The target is a PadR family transcriptional regulator from Microbacteriaceae, possibly one domain of the full protein. PadR proteins are bacterial regulators that bind DNA. The binder is a nanobody, a single antibody domain. Every structure here is modelled, and whether a substitution strengthens, weakens or leaves binding unchanged is a computed judgement, not a measurement.

Target sequence: MKNQLSSTSFWILSALASGRMHGYAILRDVERSTEGDVTLRVTTLYAALERLEADDLIRQDGEQVVDGRARRYFVLTDSGRLRLQESADRMQRAADHARSRIRPQAPHLAPPKAAEA
Starting nanobody, the first reference: QVQLQESGGGLVQAGDSLRLSCAASGRTSSLKLMGWFRQAPGKEREFVAASGRKTYYADSVKGRFTISRNNAKNTVYLQMNSLKPEDTAVYYCVADDISFIDDYDMFQWAEYWGQGTQVTVSS

Predicted starting complex, target first:
């Protein structure tokens, strides 16, 4: 349970920290938040959602059927919020470390961009 | 806030061509993907084509339909050639701030939808 979040899981939890979302909304939010650096395949998204739910970091919060297709909504759990906070703190420390080794300059508080999963 | 307005639908004969247009207005600078869905009577809505960084087509229209986009006019076009009665449907313009999706049926959840334009292809 203390393993580092994958890049994909980090961005999914980050999306859900802003509110309840269905899968398409998560895809859109991840692309916006990363300015296109992270884009998720649909199969990758749903595999990650399944793992996050099994770990109790998210849960399903209802379902809507529109035009014969179901869309499930997800929310972040309390455990998911804590795991996201821990991951964000770890990323901040890693970013500070990397920058101090490359070329000293004023610290940046922004987390590093995540690579695609 | 974006509004989408389709035009160019109508009644044609099998084998004819039509060109649909969809003009976007409002806050259009964020629209990365624009495209078309269609819904035939008694059927589920289905993806037709989308234009973003690449163009994408449903298998049923590939080779016959061409999507193009004029970003200066915030307008997407659907050139429909060799029309068949099976192409009869209401055609909807769709758009959203997303540039990548590998299951284009999920684009049905796009934020912006037009009112639809009827295309009828008679035998």
């Amino acid at each position: 349970m203390k393993n580092q979040l994958s890049s994909t899981s980090f961005w999914i939890l980050s999306a859900l920290a802003s509110g309840r979302m269905h899968g398409y909304a998560i895809l859109r939010d991840v692309e916006r938040s990363t300015e296109g650096d992270v884009t998720l395949r649909v199969t990758t998204l749903y595999a990650a959602l399944e793992r996050l739910e099994a770990d109790d970091l998210i849960r399903q919060d209802g379902e809507q059927v529109v035009d014969g297709r179901a869309r499930r909504y997800f929310v972040l759990t309390d455990s998911g919020r804590l795991r996201l906070q821990e991951s964000a703190d770890r990323m901040q420390r890693a970013a500070d470390h990397a920058r101090s080794r490359i070329r000293p300059q004023a610290p940046h508080l922004a987390p590093p961009k995540a690579a695609e999963a | 806030q974006v509004q989408l307005q389709e035009s160019g639908g109508g009644l044609v004969q099998a084998g004819d061509s039509l060109r649909l247009s969809c003009a976007a207005s409002g806050r259009t600078s964020s629209l990365k993907l624009m495209g078309w869905f269609r819904q035939a009577p008694g059927k589920e809505r289905e993806f037709v084509a989308a234009s973003g960084r690449k163009t994408y087509y449903a298998d049923s229209v590939k080779g016959r339909f061409t999507i193009s986009r004029n970003n200066a006019k915030n307008t997407v076009y659907l050139q429909m050639n060799s029309l068949k009665p099976e192409d009869t449907a209401v055609y909807y313009c769709v758009a959203d701030d997303i540039s990548f999706i590998d299951d284009y049926d999920m684009f049905q959840w796009a934020e912006y939808w037009g009112q639809g334009t009827q295309v009828t292809v008679s035998s």

Numbering runs sequentially along each chain. The target site combines helix residues (G23, Y24, L27, R28, E31, R32, V42, Y46), strand residues (V66, R69, A70, R71) and loop residues (H22, T39, L40, R41, D67, G68). It is rich in arginine, with greasy and aromatic patches between the charges. The binder meets it mostly through CDR3. There, D96, D97, D102, D105 and E111 pair with target arginines, while I98, I101, M106 and W109 cover Y24 and its neighbors. Outside CDR3, K32 in CDR1 pairs with target E31, and framework R45 with target D67.

Problem: The first step is A110→D in CDR3. The binder's A110 only grazes target Y24. What does a negative charge do here?

Solution: The substitution is predicted to be strongly deleterious, and the reference stands. The model finds no reliable placement for the variant, so no new contacts can be read. Possibly a charged group is poorly suited to a spot where a small, nonpolar one sits beside an aromatic ring.

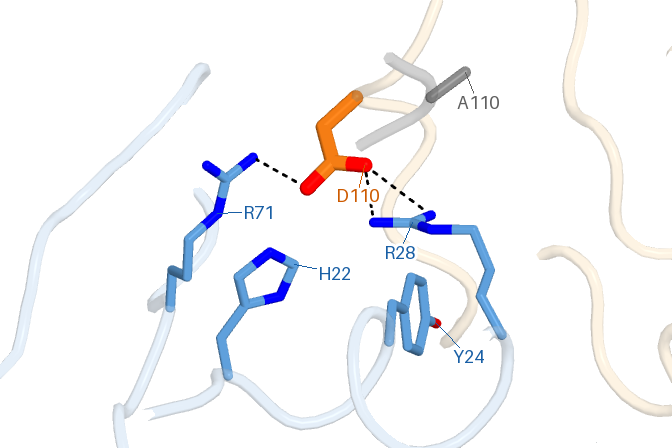
A110→D near target H22, Y24, R28 and R71, with the old side chain in gray, the new one in orange and the target in blue. In every panel, a dashed line is a polar contact in that particular model; the text counts only contacts that most of the models share.

Problem: This step joins L33→I in CDR1 with D103→P and D105→E in CDR3. L33 has no steady contact with the target, D103 lies against target V42, and D105 forms a salt bridge with target R69. Can all three change together?

Solution: Predicted affinity decreases sharply, and the reference is kept. The complex is not modelled with confidence. D105→E preserves the charge and L33→I the greasy character, so proline's rigidity at 103 is one suspect, but the step cannot separate the three.

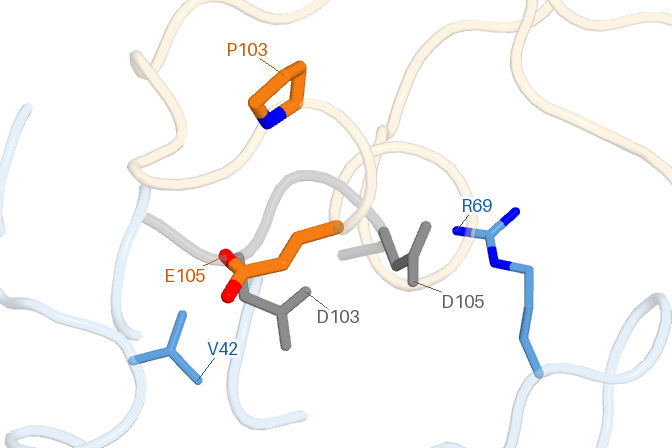
D105→E and D103→P beside target V42 and R69.

Problem: E111, late in CDR3, forms a salt bridge with target R28. Can histidine replace it, as E111→H?

Solution: The variant is expected to be a far weaker binder, so E111 stays. No trustworthy pose emerges. A likely reason is charge: histidine has no negative group to offer R28.

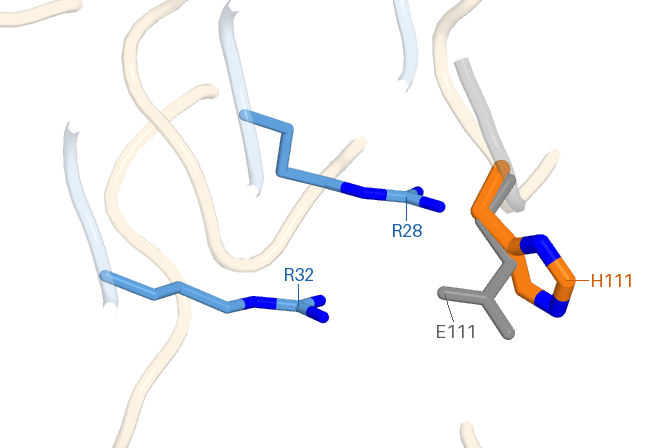
E111→H laid onto the earlier design's pose, with target R28 and R32.

Problem: Three CDR3 substitutions arrive together: F100→V, W109→Q and E111→D. F100 lies against target T39 and R41, and its backbone hydrogen-bonds to E31. W109 covers target H22, Y24, V66, R69 and R71, and E111 pairs with R28. Does the set hold?

Solution: It is predicted to diminish binding severely, and none of the three is carried forward. The modelled interface is unreliable. Losing the broad aromatic surface of W109 may matter, since E111→D at least keeps its charge, but the blame cannot be divided here.

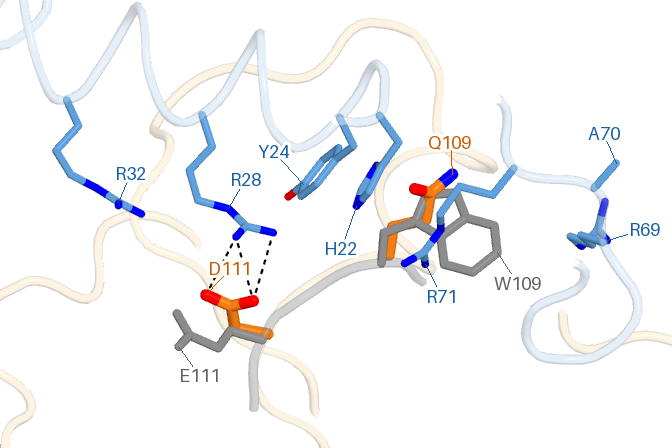
W109→Q and E111→D among target H22, Y24, R28, R32, R69, A70 and R71.

Problem: Now K32→N in CDR1 is combined with I98→K and M106→K in CDR3. K32 pairs with target E31, I98 rests against Y24, L27 and R28, and M106 against Y24, V42 and Y46. Will lysines serve in the two greasy positions?

Solution: Predicted binding is much weaker, and the reference does not move. The model cannot settle on an interface. Two positive charges entering a site already crowded with arginines plausibly hurt, though K32→N also removes a charge that suits E31.

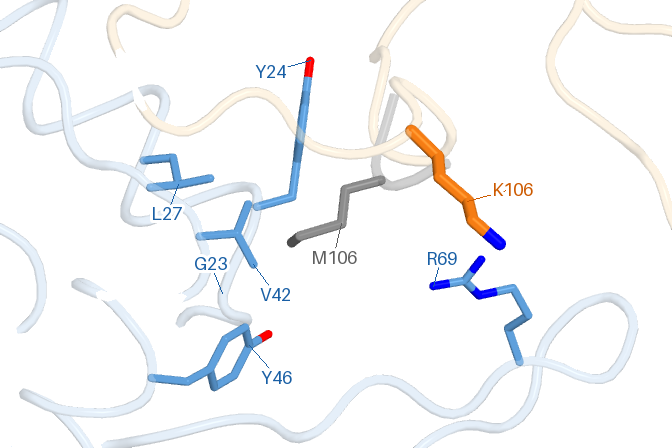
M106→K laid onto the earlier design's pose, with target G23, Y24, L27, V42, Y46 and R69.

Problem: M106→F, F107→W and W109→L reshuffle the greasy side chains of CDR3. M106 touches target Y24, V42 and Y46; F107 makes only slight contact with Y24; W109 spans H22, Y24, V66, R69 and R71. Is greasy character enough?

Solution: Apparently not for this set, which is predicted to be highly deleterious and is dropped. Its pose is not dependable. The changes alter size and shape more than polarity, so fit may be the difficulty, but no single substitution can be singled out.

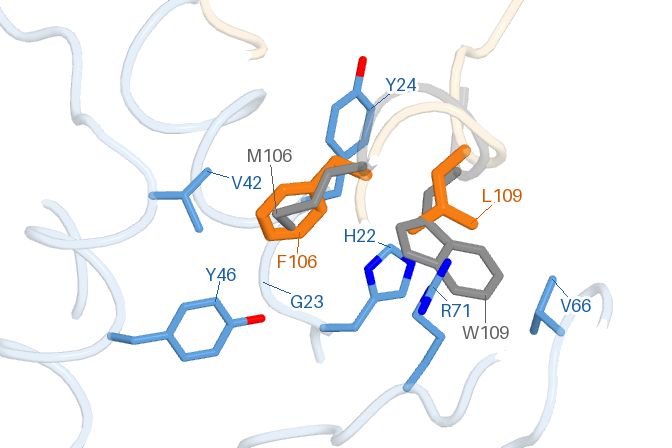
M106→F and W109→L against target H22, G23, Y24, V42, Y46, V66 and R71.

Problem: F100→Y, Q108→K and A110→Q are made together in CDR3. F100 meets target T39 and R41 and hydrogen-bonds to E31 through its backbone, Q108 lies against R69, and A110 skims Y24. How does this more polar set fare?

Solution: Predicted affinity falls steeply, and the reference remains as before. Once more the model gives no firm arrangement. Placing K108 near R69 brings like charges together, a plausible but unisolated cause.

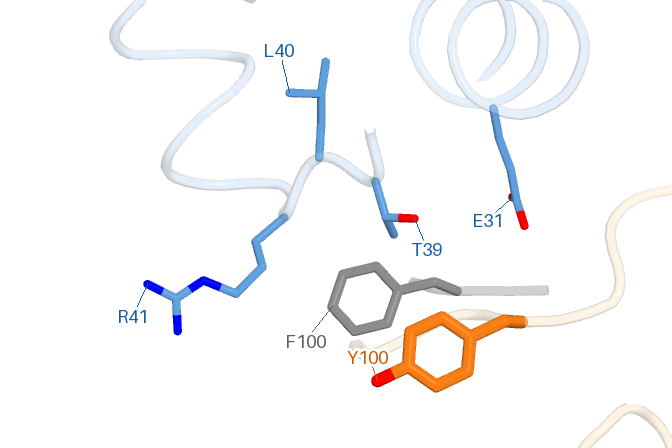
F100→Y with target E31, T39, L40 and R41.

Problem: W109→Q is now made alone. The tryptophan contacts target H22, Y24, V66, R69 and R71. Can a smaller polar side chain stand in?

Solution: On its own, the substitution is expected to give a far weaker binder, so W109 is retained. No confident interface is modelled. Glutamine lacks the large aromatic surface that tryptophan spreads over these residues, which probably explains the loss.

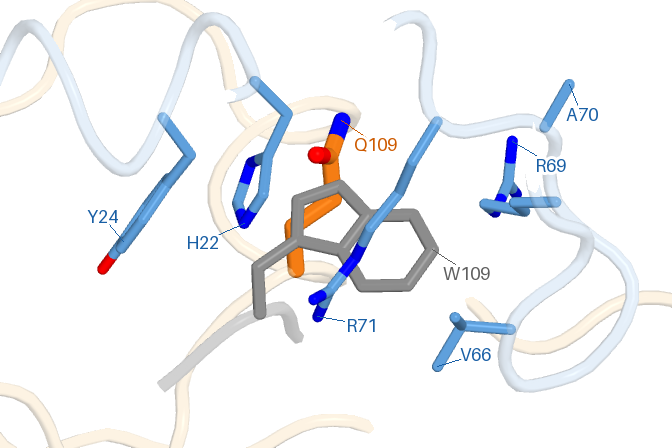
W109→Q beside target H22, Y24, V66, R69, A70 and R71.

Problem: Q108 rests against target R69. What if its polar side chain becomes a greasy, branched one, Q108→I?

Solution: The substitution is predicted to be beneficial, and I108 joins the reference. It touches both D67 and R69. Nearby, framework E44 now meets D67 and hydrogen-bonds to the backbone of G68, while the backbone of R45 bonds to D67. F100 loses T39. Isoleucine perhaps suits the spot because it makes contact without a polar group needing a partner.

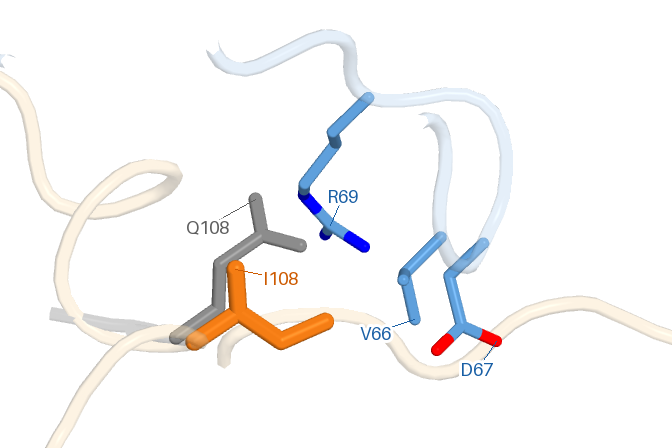
Q108→I with target V66, D67 and R69.

Problem: In this new reference, F100 has only light contact with target E31 and R41. Does adding a hydroxyl group, F100→Y, help?

Solution: It is predicted to be neutral, so the reference keeps F100. Y100 still touches its surroundings lightly, now brushing T39 and L40 as well as E31 and R41. Such small changes in contact fit a flat result.

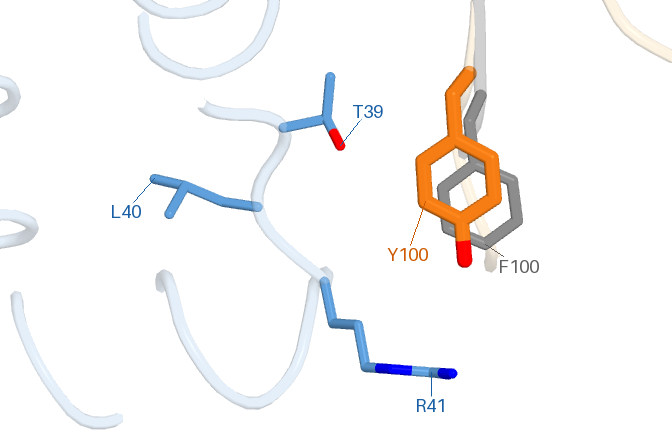
F100→Y near target T39, L40 and R41.

Problem: F100→Y returns, joined by Y104→P and E111→D. F100 has the same light contacts as before, Y104 has no steady contact with the target, and E111 pairs with R28. What does the trio do?

Solution: Predicted binding is stronger, and all three enter the reference. Y100 again makes light contact, P104 makes none that lasts, and D111 keeps the salt bridge to R28. M106 gains L27, while I108 loses D67. As F100→Y alone is neutral, the gain may lie in the other two or in the combination; the contacts do not settle which.

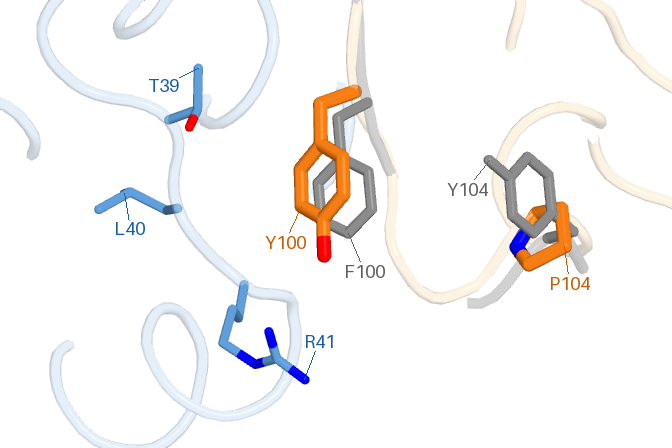
F100→Y and Y104→P, with target T39, L40 and R41.

Problem: I98 nestles against target Y24, L27 and R28. Would an aromatic residue do as well, through I98→Y?

Solution: This step is predicted to boost nothing; it is strongly deleterious, and I98 stays. The pose is too uncertain to interpret. Tyrosine is bulkier and more polar than isoleucine, so it may not fit the same space.

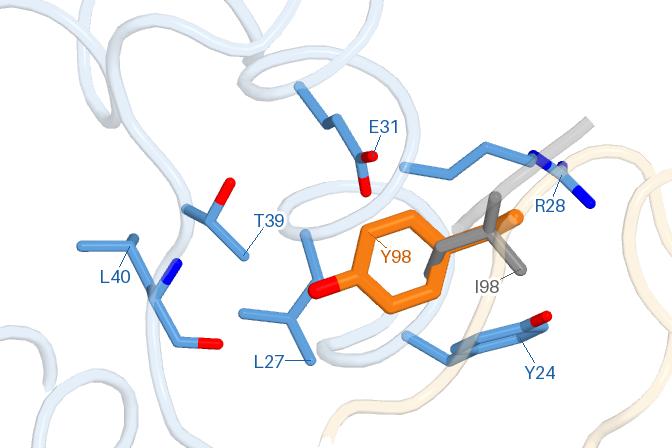
I98→Y among target Y24, L27, R28, E31, T39 and L40.

Problem: D96 hydrogen-bonds to target Y24, lies against Y24 and R28, and forms a salt bridge with R28. What remains after D96→L?

Solution: Far weaker binding is predicted, and D96 is kept. L96 still rests against Y24, but its charge and hydrogen bond are gone. D111 picks up new contacts with Y24 and R28, which evidently do not compensate, and D105 no longer lies against R69. Loss of the negative charge facing R28 is the likely reason.

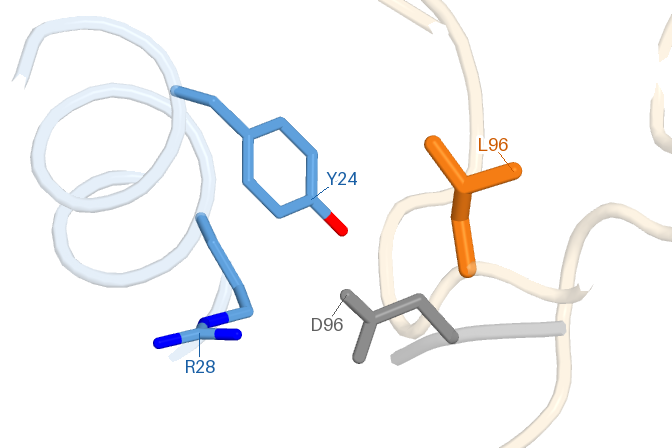
D96→L with target Y24 and R28.

Problem: The reference's D111 forms a salt bridge with target R28. Can a large aromatic side chain take over, as D111→W?

Solution: Predicted affinity decreases, though less drastically than in many steps, and D111 remains. W111 lies against R28 without the salt bridge, and M106 loses L27. Surface contact seems a poor substitute for opposite charge here.

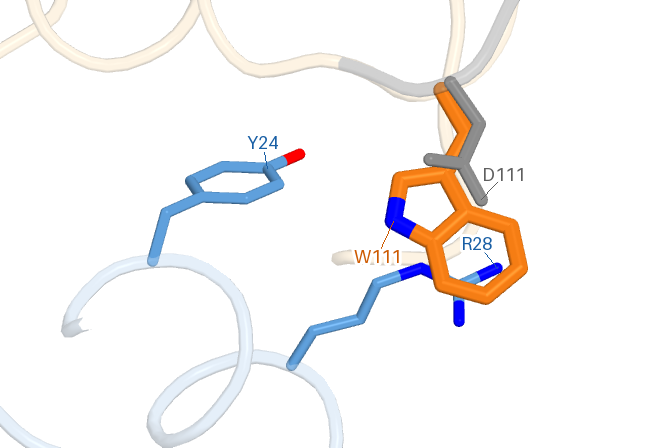
D111→W beside target Y24 and R28.

Problem: I108 rests against target R69. Does the position need that bulk, or will the small, polar I108→S do?

Solution: The variant is expected to be a much weaker binder, and I108 is retained. S108 has no steady contact with the target. The backbone hydrogen bonds of R45 to D67 and R69 vanish, as does M106's contact with L27; W109 gains only A70. Serine is probably too small to fill the place.

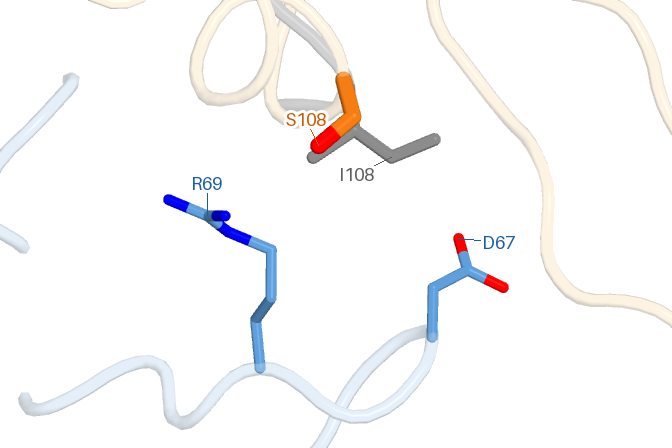
I108→S with target D67 and R69.

Problem: D103 lies against target V42. What follows if its side chain is removed, D103→G?

Solution: The substitution is predicted to be severely deleterious, so D103 stays. The model offers no dependable pose. Glycine has no side chain to cover V42 and adds flexibility to the loop, either of which could contribute.

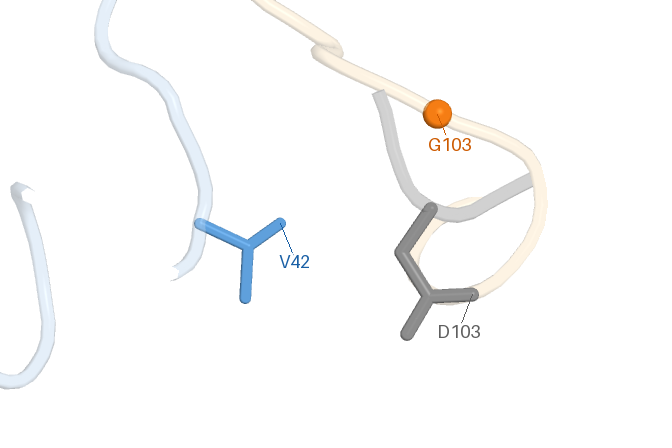
D103→G laid onto the earlier design's pose, with target V42.

The final reference therefore carries Q108→I, F100→Y, Y104→P and E111→D. It is predicted to bind far more strongly than the starting nanobody, with a confidently modelled interface.

Final nanobody: QVQLQESGGGLVQAGDSLRLSCAASGRTSSLKLMGWFRQAPGKEREFVAASGRKTYYADSVKGRFTISRNNAKNTVYLQMNSLKPEDTAVYYCVADDISYIDDPDMFIWADYWGQGTQVTVSS

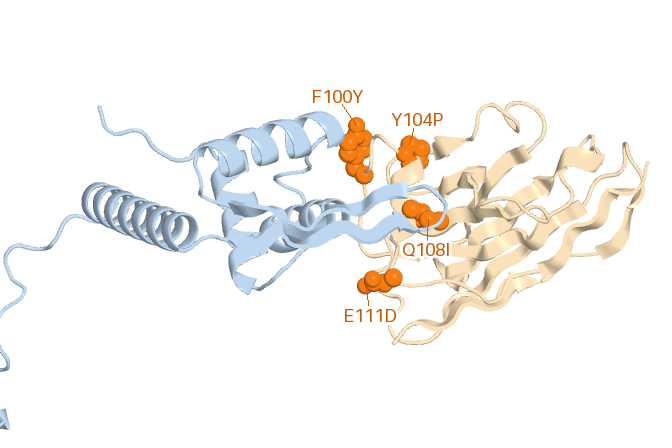
The whole final complex, with the target in pale blue, the binder in pale orange and the side chains that differ from the start as orange spheres.

What does this target want from a binder? The predictions favor negative charges facing its arginines. D96 and an acidic residue at 111 both answer R28, and replacing either with an uncharged side chain costs predicted affinity. D97, D102 and D105 pair with R32, R41 and R69; the first two are never varied, and D105 changes only within a failed group. Between the charges, the predictions favor a broad aromatic at 109, where glutamine alone fails, and isoleucine at 98, where tyrosine fails. They also favor isoleucine at 108 over glutamine or serine. M106 looks well placed against Y24, L27 and V42, but its replacements are tested only in company. D103 is best left alone, and so, it seems, is the small A110. Position 100 tolerates phenylalanine or tyrosine. Above all, avoid trading acids for neutral groups opposite R28, shrinking the side chains at 108 and 109, and, more tentatively, adding lysines to this arginine-rich surface.